The target was a YopX protein domain-containing protein from Flavobterium.

Target sequence: MTRKIEITVYNHTEHIMYVKKKGLTYGQWLVEPFSIGSGDSRQFSAEKEIGDRQGTEGFVLYECEKRSFAIMFEKPYGKGDSFIKVTDIEGLLIEVNEIIKYTEVTSGSVELVEVLQEQEA

Starting nanobody sequence, numbered sequentially rather than by an antibody scheme: QVQLVESGGGLAKPGGSLRLSCVATGTIYQVLVAGWYRQAPGKDRELVAEIIVGRFTNYADSVKGRFTISRDDAKNAVYLQMSDLKSEDTAVYYCNIFGYVYRGGRPRDGDYWGQGTRVTVSS

Modelled complex:
Amino acid sequence: MTRKIEITVYNHTEHIMYVKKKGLTYGQWLVEPFSIGSGDSRQFSAEKEIGDRQGTEGFVLYECEKRSFAIMFEKPYGKGDSFIKVTDIEGLLIEVNEIIKYTEVTSGSVELVEVLQEQEA
Amino acid sequence: QVQLVESGGGLAKPGGSLRLSCVATGTIYQVLVAGWYRQAPGKDRELVAEIIVGRFTNYADSVKGRFTISRDDAKNAVYLQMSDLKSEDTAVYYCNIFGYVYRGGRPRDGDYWGQGTRVTVSS
């Protein structure tokens, strides 16, 4: 039985989002994360390795306009809840939406809405 | 300014243990990745261990099961517990922290490196 995470990442900014770092504790990439142009979206996905009883777990670290955020995710093979989480970062407006959980697949979206303008203190 | 201060290096015998510490001076708003790298004479710097967003750890195969990375966010500190040391572990160990800092009232990414602490394992 498969255990898959699918995450669609939307770039609503006028800047390019770059993949700075990625990794999987468990599983294998089905669709690797890649840079996302202004106004575009891309999906990445990871799945359980055949014969593995761990499921999938990992992260993707994006950079946009010299600010970085991480998407963390887990889809267990056994008991346990899956999740999609994003780091809490000042200066970026990020929304996590539409998390849908099925036994074999969890999917959701992460939307980079805005890079907030810096203000002097 | 953020500066990283490593400590805990020194001379050890094979099979021994050392605990490396890395403490950031100044305020880091959010640590995204923290880790330890090492560089033996004449070799490239290599990743030893990293901890990502407080949960995900990654280790070089050569140290897996012998070294443990941990962090204490309240102290802005990163630790490397090294056990069952081998001569191959002899190197200068560097702390690395990547995260957000405030600088002039602005949140900015920062990639910070310590100056290194020497570990020597002699037979």

All structures and binding outcomes described here were predicted by computation, and none was measured.

## Mutant 1: binder position 32

The first mutant had glutamate in place of Leu32, in CDR1. The starting design could not be placed reliably on the target, so the leucine had no assignable contacts. The mutant ranked worse and was discarded. Its placement was also uncertain, leaving no structural explanation.

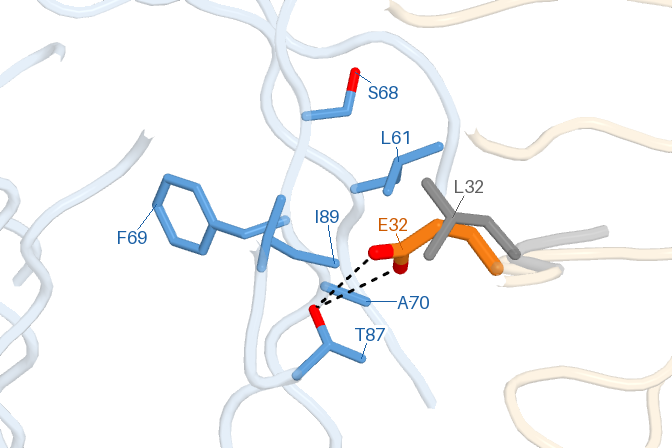
Glutamate in place of binder Leu32, with the old side chain gray, the new one orange and target residues, including Leu61, Ser68 and Ile89, blue. These views use one predicted model apiece and draw its polar contacts as dashes; the discussion ignores those that don't recur across predictions.

## Mutant 2: binder position 56

Leucine in place of Phe56 removed a CDR2 aromatic ring whose partners were unknown. Predicted binding was weaker than for the starting design, which was retained. The smaller hydrophobic side chain produced no well-defined complex.

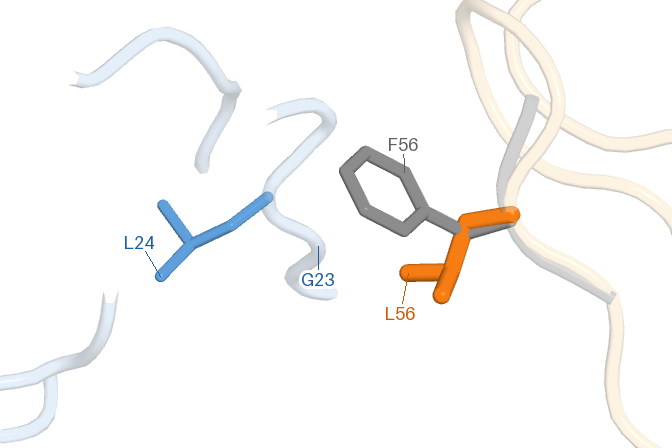
Leucine in place of binder Phe56, with target Gly23 and Leu24 and the old binder overlaid on the new pose.

## Mutant 3: binder position 52

Arginine in place of Ile52 exchanged a branched hydrophobic CDR2 residue, with no established contacts, for a long, positively charged one. The modelled interaction got weaker, and the mutation was dropped. The binding geometry remained unresolved.

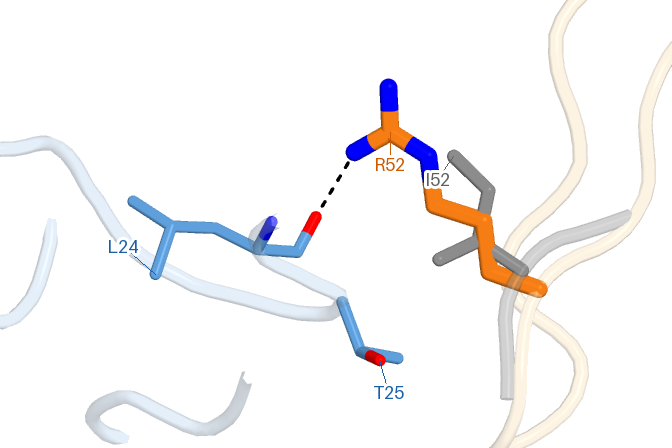
Arginine in place of binder Ile52, with target Leu24 and Thr25 and the old binder overlaid on the new pose.

## Mutant 4: binder position 55

Tyrosine in place of Arg55 traded a positive charge for an aromatic ring at a CDR2 site whose contacts were undefined. This mutant ranked about the same as the starting design and was not adopted. Neither model was reliable enough to show what the position contributed.

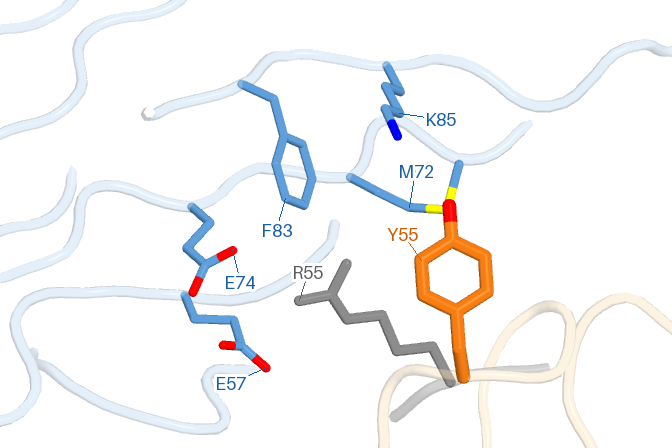
Tyrosine in place of binder Arg55, with target Glu57, Met72, Glu74, Phe83 and Lys85.

## Mutant 5: binder position 56

Histidine in place of Phe56 made the ring smaller and more polar, with the phenylalanine's partners still unknown. Predicted affinity was essentially unchanged, and phenylalanine stayed. Histidine fared better than leucine had, which might reflect a preference for a flat ring, but no dependable complex emerged to support that idea.

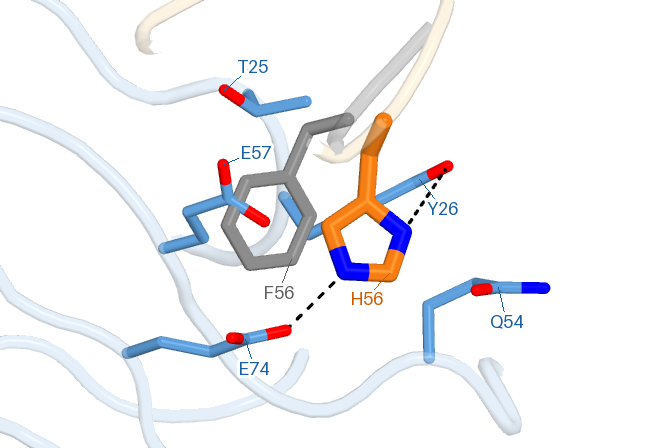
Histidine in place of binder Phe56, with target Thr25, Tyr26, Gln54, Glu57 and Glu74 and the old binder overlaid on the new pose.

## Mutant 6: binder position 32

Glycine in place of Leu32 removed this CDR1 side chain, which still had no known partners. Predicted affinity was lower than for the starting design, so leucine was kept. Glycine can loosen a loop, but the model was too uncertain to identify a cause.

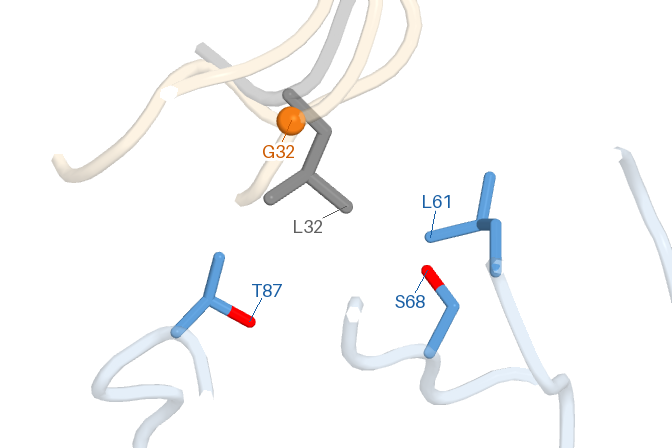
Glycine in place of binder Leu32, with target Leu61, Ser68 and Thr87.

## Mutant 7: binder position 32

Threonine in place of Leu32 put a small polar residue at the same site. This mutant ranked worse and was set aside, again without a settled position on the target. Since glutamate, glycine and threonine all fell short, leucine's hydrophobic bulk was probably useful.

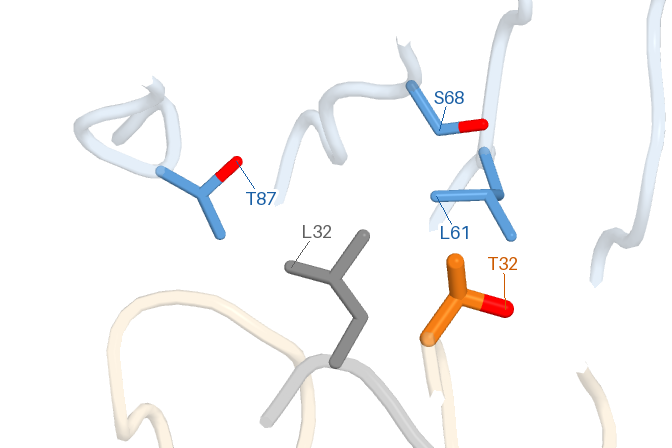
Threonine in place of binder Leu32, with target Leu61, Ser68 and Thr87.

## Mutant 8: binder position 33

Glutamate in place of Val33 added a negative charge to CDR1, where the valine's contacts were undefined. Predicted binding was stronger, and this mutant became the best design so far.

The nanobody now adopted a defined position, with its Glu33 forming salt bridges to target Lys20 and Lys21 and resting against target Lys21 and Leu61. Pairing an acid with these adjacent lysines probably anchored the loop. The same charge had been unfavorable at binder position 32, suggesting that its exact location mattered.

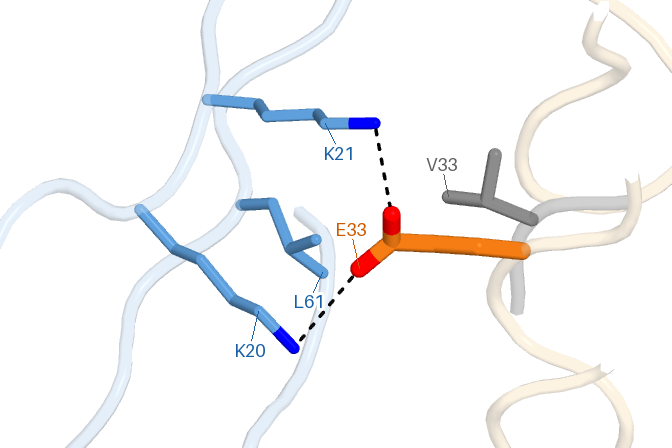
Glutamate in place of binder Val33, with target Lys20, Lys21 and Leu61.

## Mutant 9: binder position 30

On the Glu33 background, leucine was introduced in place of Gln30, a CDR1 residue that lay against target Ile89. The mutant ranked far worse and was dropped. The complex was no longer reliably modelled. Although leucine might seem a natural partner for isoleucine, the site may have needed glutamine's polar amide, something its contact with Ile89 did not reveal.

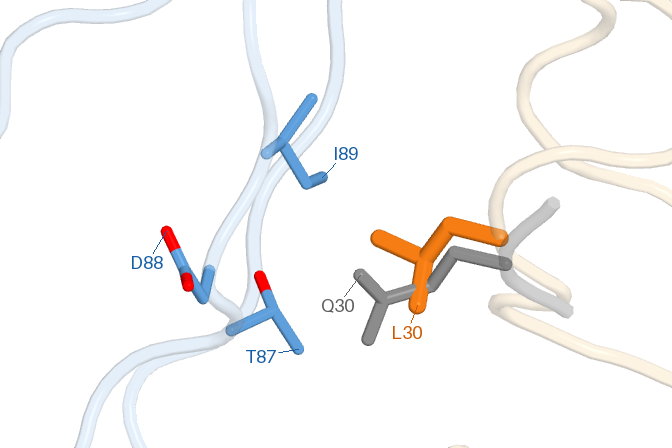
Leucine in place of binder Gln30, overlaid on the earlier pose, with target Thr87, Asp88 and Ile89.

## Mutant 10: binder position 55

Lysine in place of Arg55 altered a CDR2 residue that formed salt bridges with target Glu57 and Glu74 and leaned on target Phe83. The modelled interaction was about as strong as before, and arginine was retained. Lysine kept only the bridge to Glu57, suggesting that the other contacts added little as long as a positive charge remained near this acidic patch.

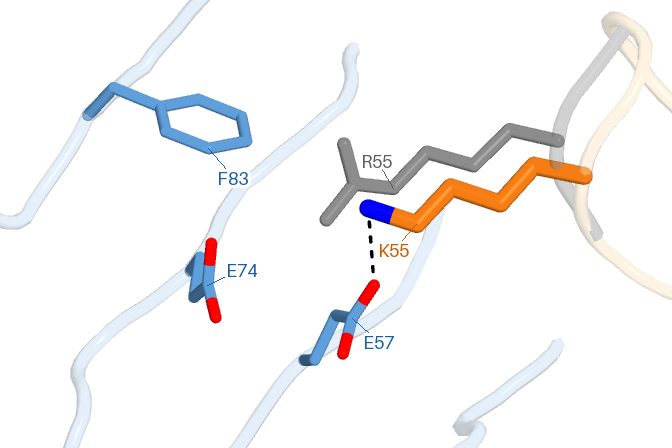
Lysine in place of binder Arg55, with target Glu57, Glu74 and Phe83.

## Mutant 11: binder position 53

Glycine in place of Val53 removed a CDR2 side chain that touched target Met72. Predicted affinity was much lower, so valine stayed. The nanobody lost its defined placement, plausibly because glycine both gave up a hydrophobic contact and made the loop more flexible.

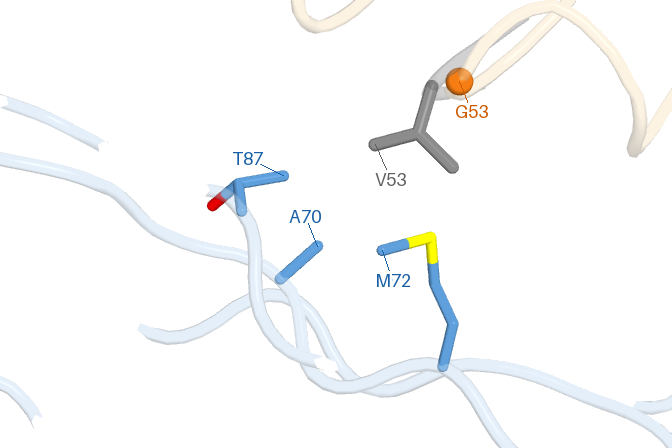
Glycine in place of binder Val53, overlaid on the earlier pose, with target Ala70, Met72 and Thr87.

## Mutant 12: binder position 100

This mutant carried glutamine in place of Tyr100, in CDR3. The tyrosine had contacted target Arg67, Ser68 and Ile89 and hydrogen-bonded to the Ser68 backbone. Predicted binding was much stronger, and Gln100 joined Glu33 in the best design so far.

Glutamine sat against target Ile89 and Glu90 and hydrogen-bonded to the Glu90 backbone. Elsewhere, binder Gln30 gained a hydrogen bond to the backbone of target Asp88, binder Phe98 met target Lys20, and binder Asp109 came close to the like-charged target Glu63. The slimmer, flexible side chain may have let CDR1 and CDR3 seat more closely, spreading the benefit beyond the mutated site.

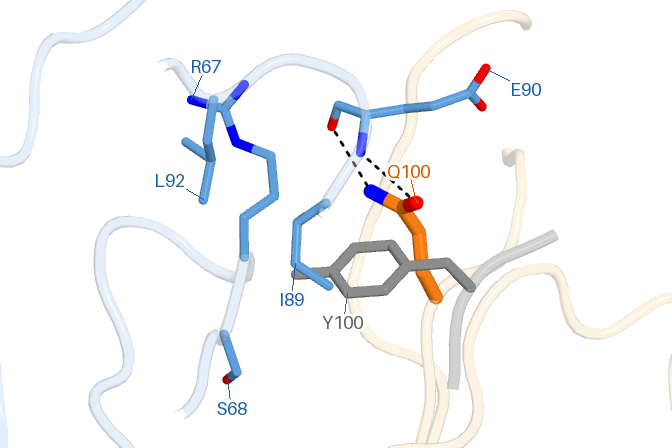
Glutamine in place of binder Tyr100, with target Arg67, Ser68, Ile89, Glu90 and Leu92.

## Mutant 13: binder position 98

Histidine in place of Phe98 changed a CDR3 ring that lay against target Lys20 and Ser68. The mutant ranked roughly level with the best design so far and was not carried forward. Histidine hydrogen-bonded to Lys20. Meanwhile, binder Asp109 lost hydrogen bonds to the target's Lys66 backbone and Ser68 side chain but was no longer close to target Glu63. These gains and losses may have cancelled.

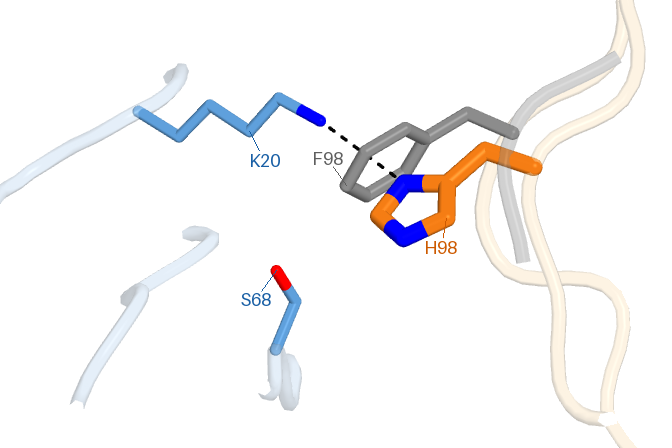
Histidine in place of binder Phe98, with target Lys20 and Ser68.

## Mutant 14: binder position 109

Valine in place of Asp109 removed the CDR3 acid near target Glu63. The aspartate had contacted target Lys66, Arg67 and Ser68, with a backbone-to-backbone hydrogen bond to Lys66 and hydrogen bonds to both the backbone and side chain of Ser68. The modelled interaction got much weaker, and the mutation was rejected.

No reliable binding geometry remained. Valine's side chain cannot form hydrogen bonds, and its branching may have disturbed the loop. These costs apparently outweighed any relief from charge repulsion.

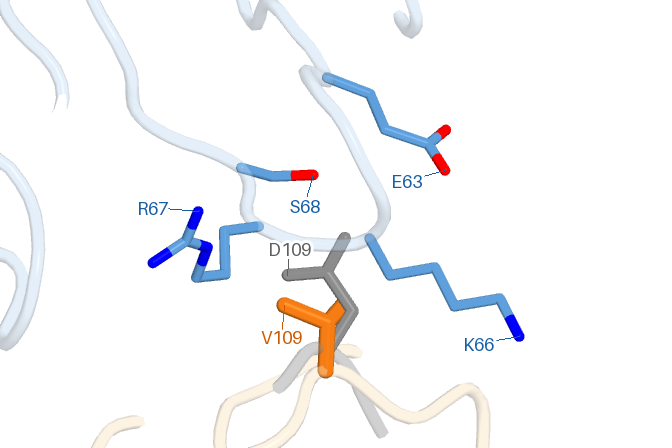
Valine in place of binder Asp109, overlaid on the earlier pose, with target Glu63, Lys66, Arg67 and Ser68.

## Mutant 15: binder position 52

Phenylalanine in place of Ile52 enlarged a CDR2 residue that rested on target Phe59. Predicted binding was far weaker, and isoleucine was kept. The mutant could not be positioned with confidence. Together with the earlier arginine mutation, this suggested limited room for larger side chains, even hydrophobic ones.

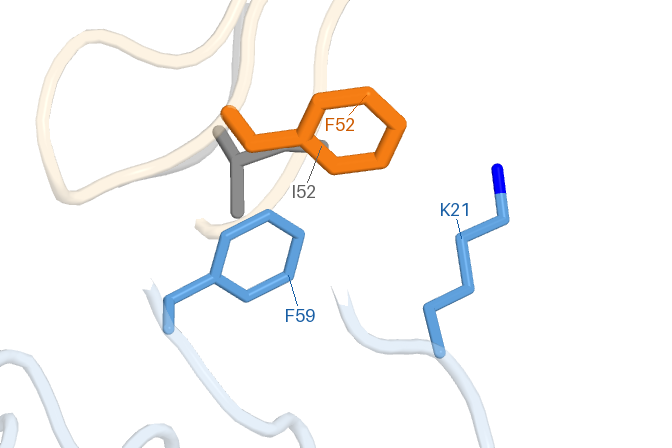
Phenylalanine in place of binder Ile52, with target Lys21 and Phe59.

## Mutant 16: binder position 53

Phenylalanine in place of Val53 added bulk at the CDR2 contact with target Met72. This mutant ranked far worse and was discarded. Its orientation on the target became uncertain. With both glycine and phenylalanine strongly disfavored, the site appeared to need a side chain large enough to reach the methionine yet small enough to avoid crowding.

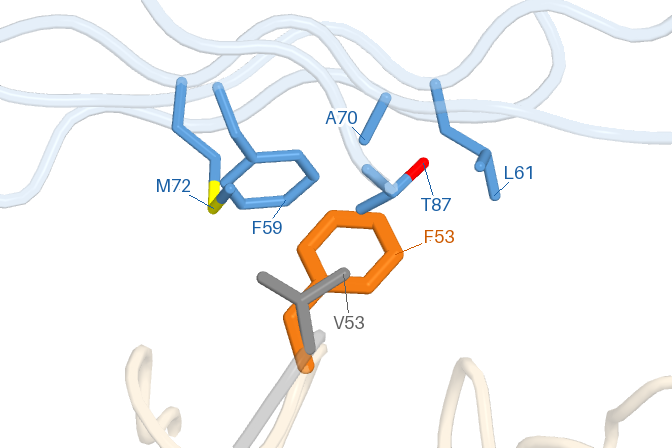
Phenylalanine in place of binder Val53, with target Phe59, Leu61, Ala70, Met72 and Thr87.

## Mutant 17: binder position 50

Glutamine in place of Glu50 neutralized a CDR2 residue that formed a salt bridge with target Lys21. Predicted affinity was far lower, so glutamate remained. The glutamine made only marginal contact with that lysine. Because the two side chains are nearly the same size and shape, the missing charge was the likely cause.

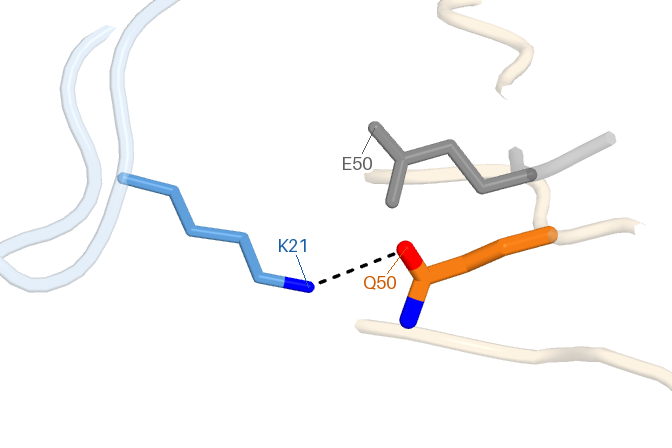
Glutamine in place of binder Glu50, with target Lys21.

## Mutant 18: binder position 106

Leucine in place of Arg106 changed a CDR3 residue that lay against target Glu118 without forming a salt bridge. The modelled interaction got stronger, and the mutation was kept.

Leucine contacted target Glu90, Leu116 and Glu118, and binder Tyr29 gained a hydrogen bond to the Glu90 backbone. Binder Gln100 left target Glu90 and hydrogen-bonded to the backbone of target Ser68, while binder Gln30 lost contact with target Ile89. Leucine probably suited the nonpolar surface formed by Leu116 and the glutamates' methylene groups, although the rearranged hydrogen bonds may also have contributed.

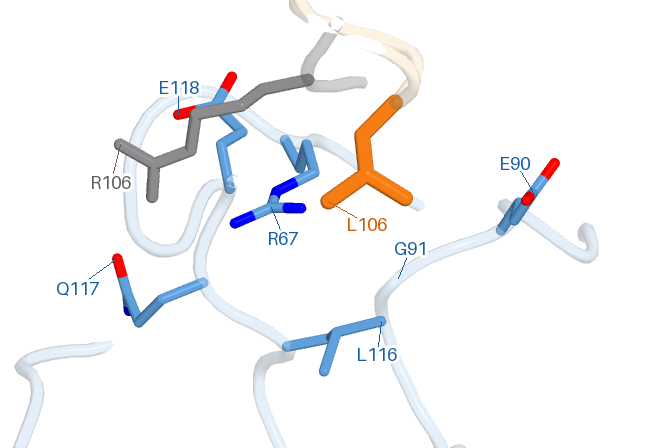
Leucine in place of binder Arg106, with target residues including Arg67, Glu90, Leu116 and Glu118.

## The final design and what the predictions favored

The best design overall combined glutamate in place of Val33, glutamine in place of Tyr100 and leucine in place of Arg106. It ranked far better than the starting design, and its interface was predicted with confidence.

Final sequence: QVQLVESGGGLAKPGGSLRLSCVATGTIYQVLEAGWYRQAPGKDRELVAEIIVGRFTNYADSVKGRFTISRDDAKNAVYLQMSDLKSEDTAVYYCNIFGQVYRGGLPRDGDYWGQGTRVTVSS

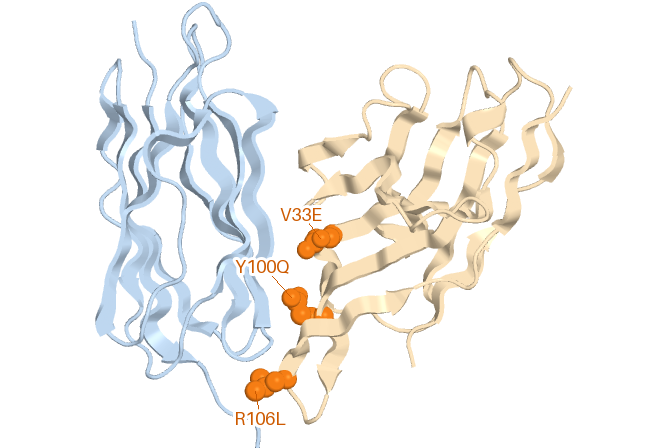
The whole final complex, with the target pale blue, the binder pale orange and the mutated side chains Glu33, Gln100 and Leu106 as orange spheres.

The predictions favored matched charges around a closely fitted hydrophobic contact. Acids at binder positions 33 and 50 served the target's Lys20 and Lys21 patch, while either arginine or lysine at 55 suited target Glu57. Compact, branched residues at binder positions 52 and 53 fitted target Phe59 and Met72, both of which binder Phe56 also contacted.

Along target residues 66 to 68 and 88 to 90, the models favored polar residues able to hydrogen-bond to the backbone, namely binder Tyr29, Gln30, Gln100 and Asp109, although Tyr29 was never varied. Leucine was preferred at binder position 32, beside target Ser68, and at 106, beside target Leu116. Binder position 98 accepted phenylalanine or histidine. Binder Tyr102 hydrogen-bonded to target Glu90 and binder Arg108 formed a salt bridge with target Glu118, but their importance was untested.

The predictions argued most strongly against neutralizing the binder's Glu50, making Gln30 or Asp109 hydrophobic, placing bulky rings at 52 or 53, or removing the side chain at 53.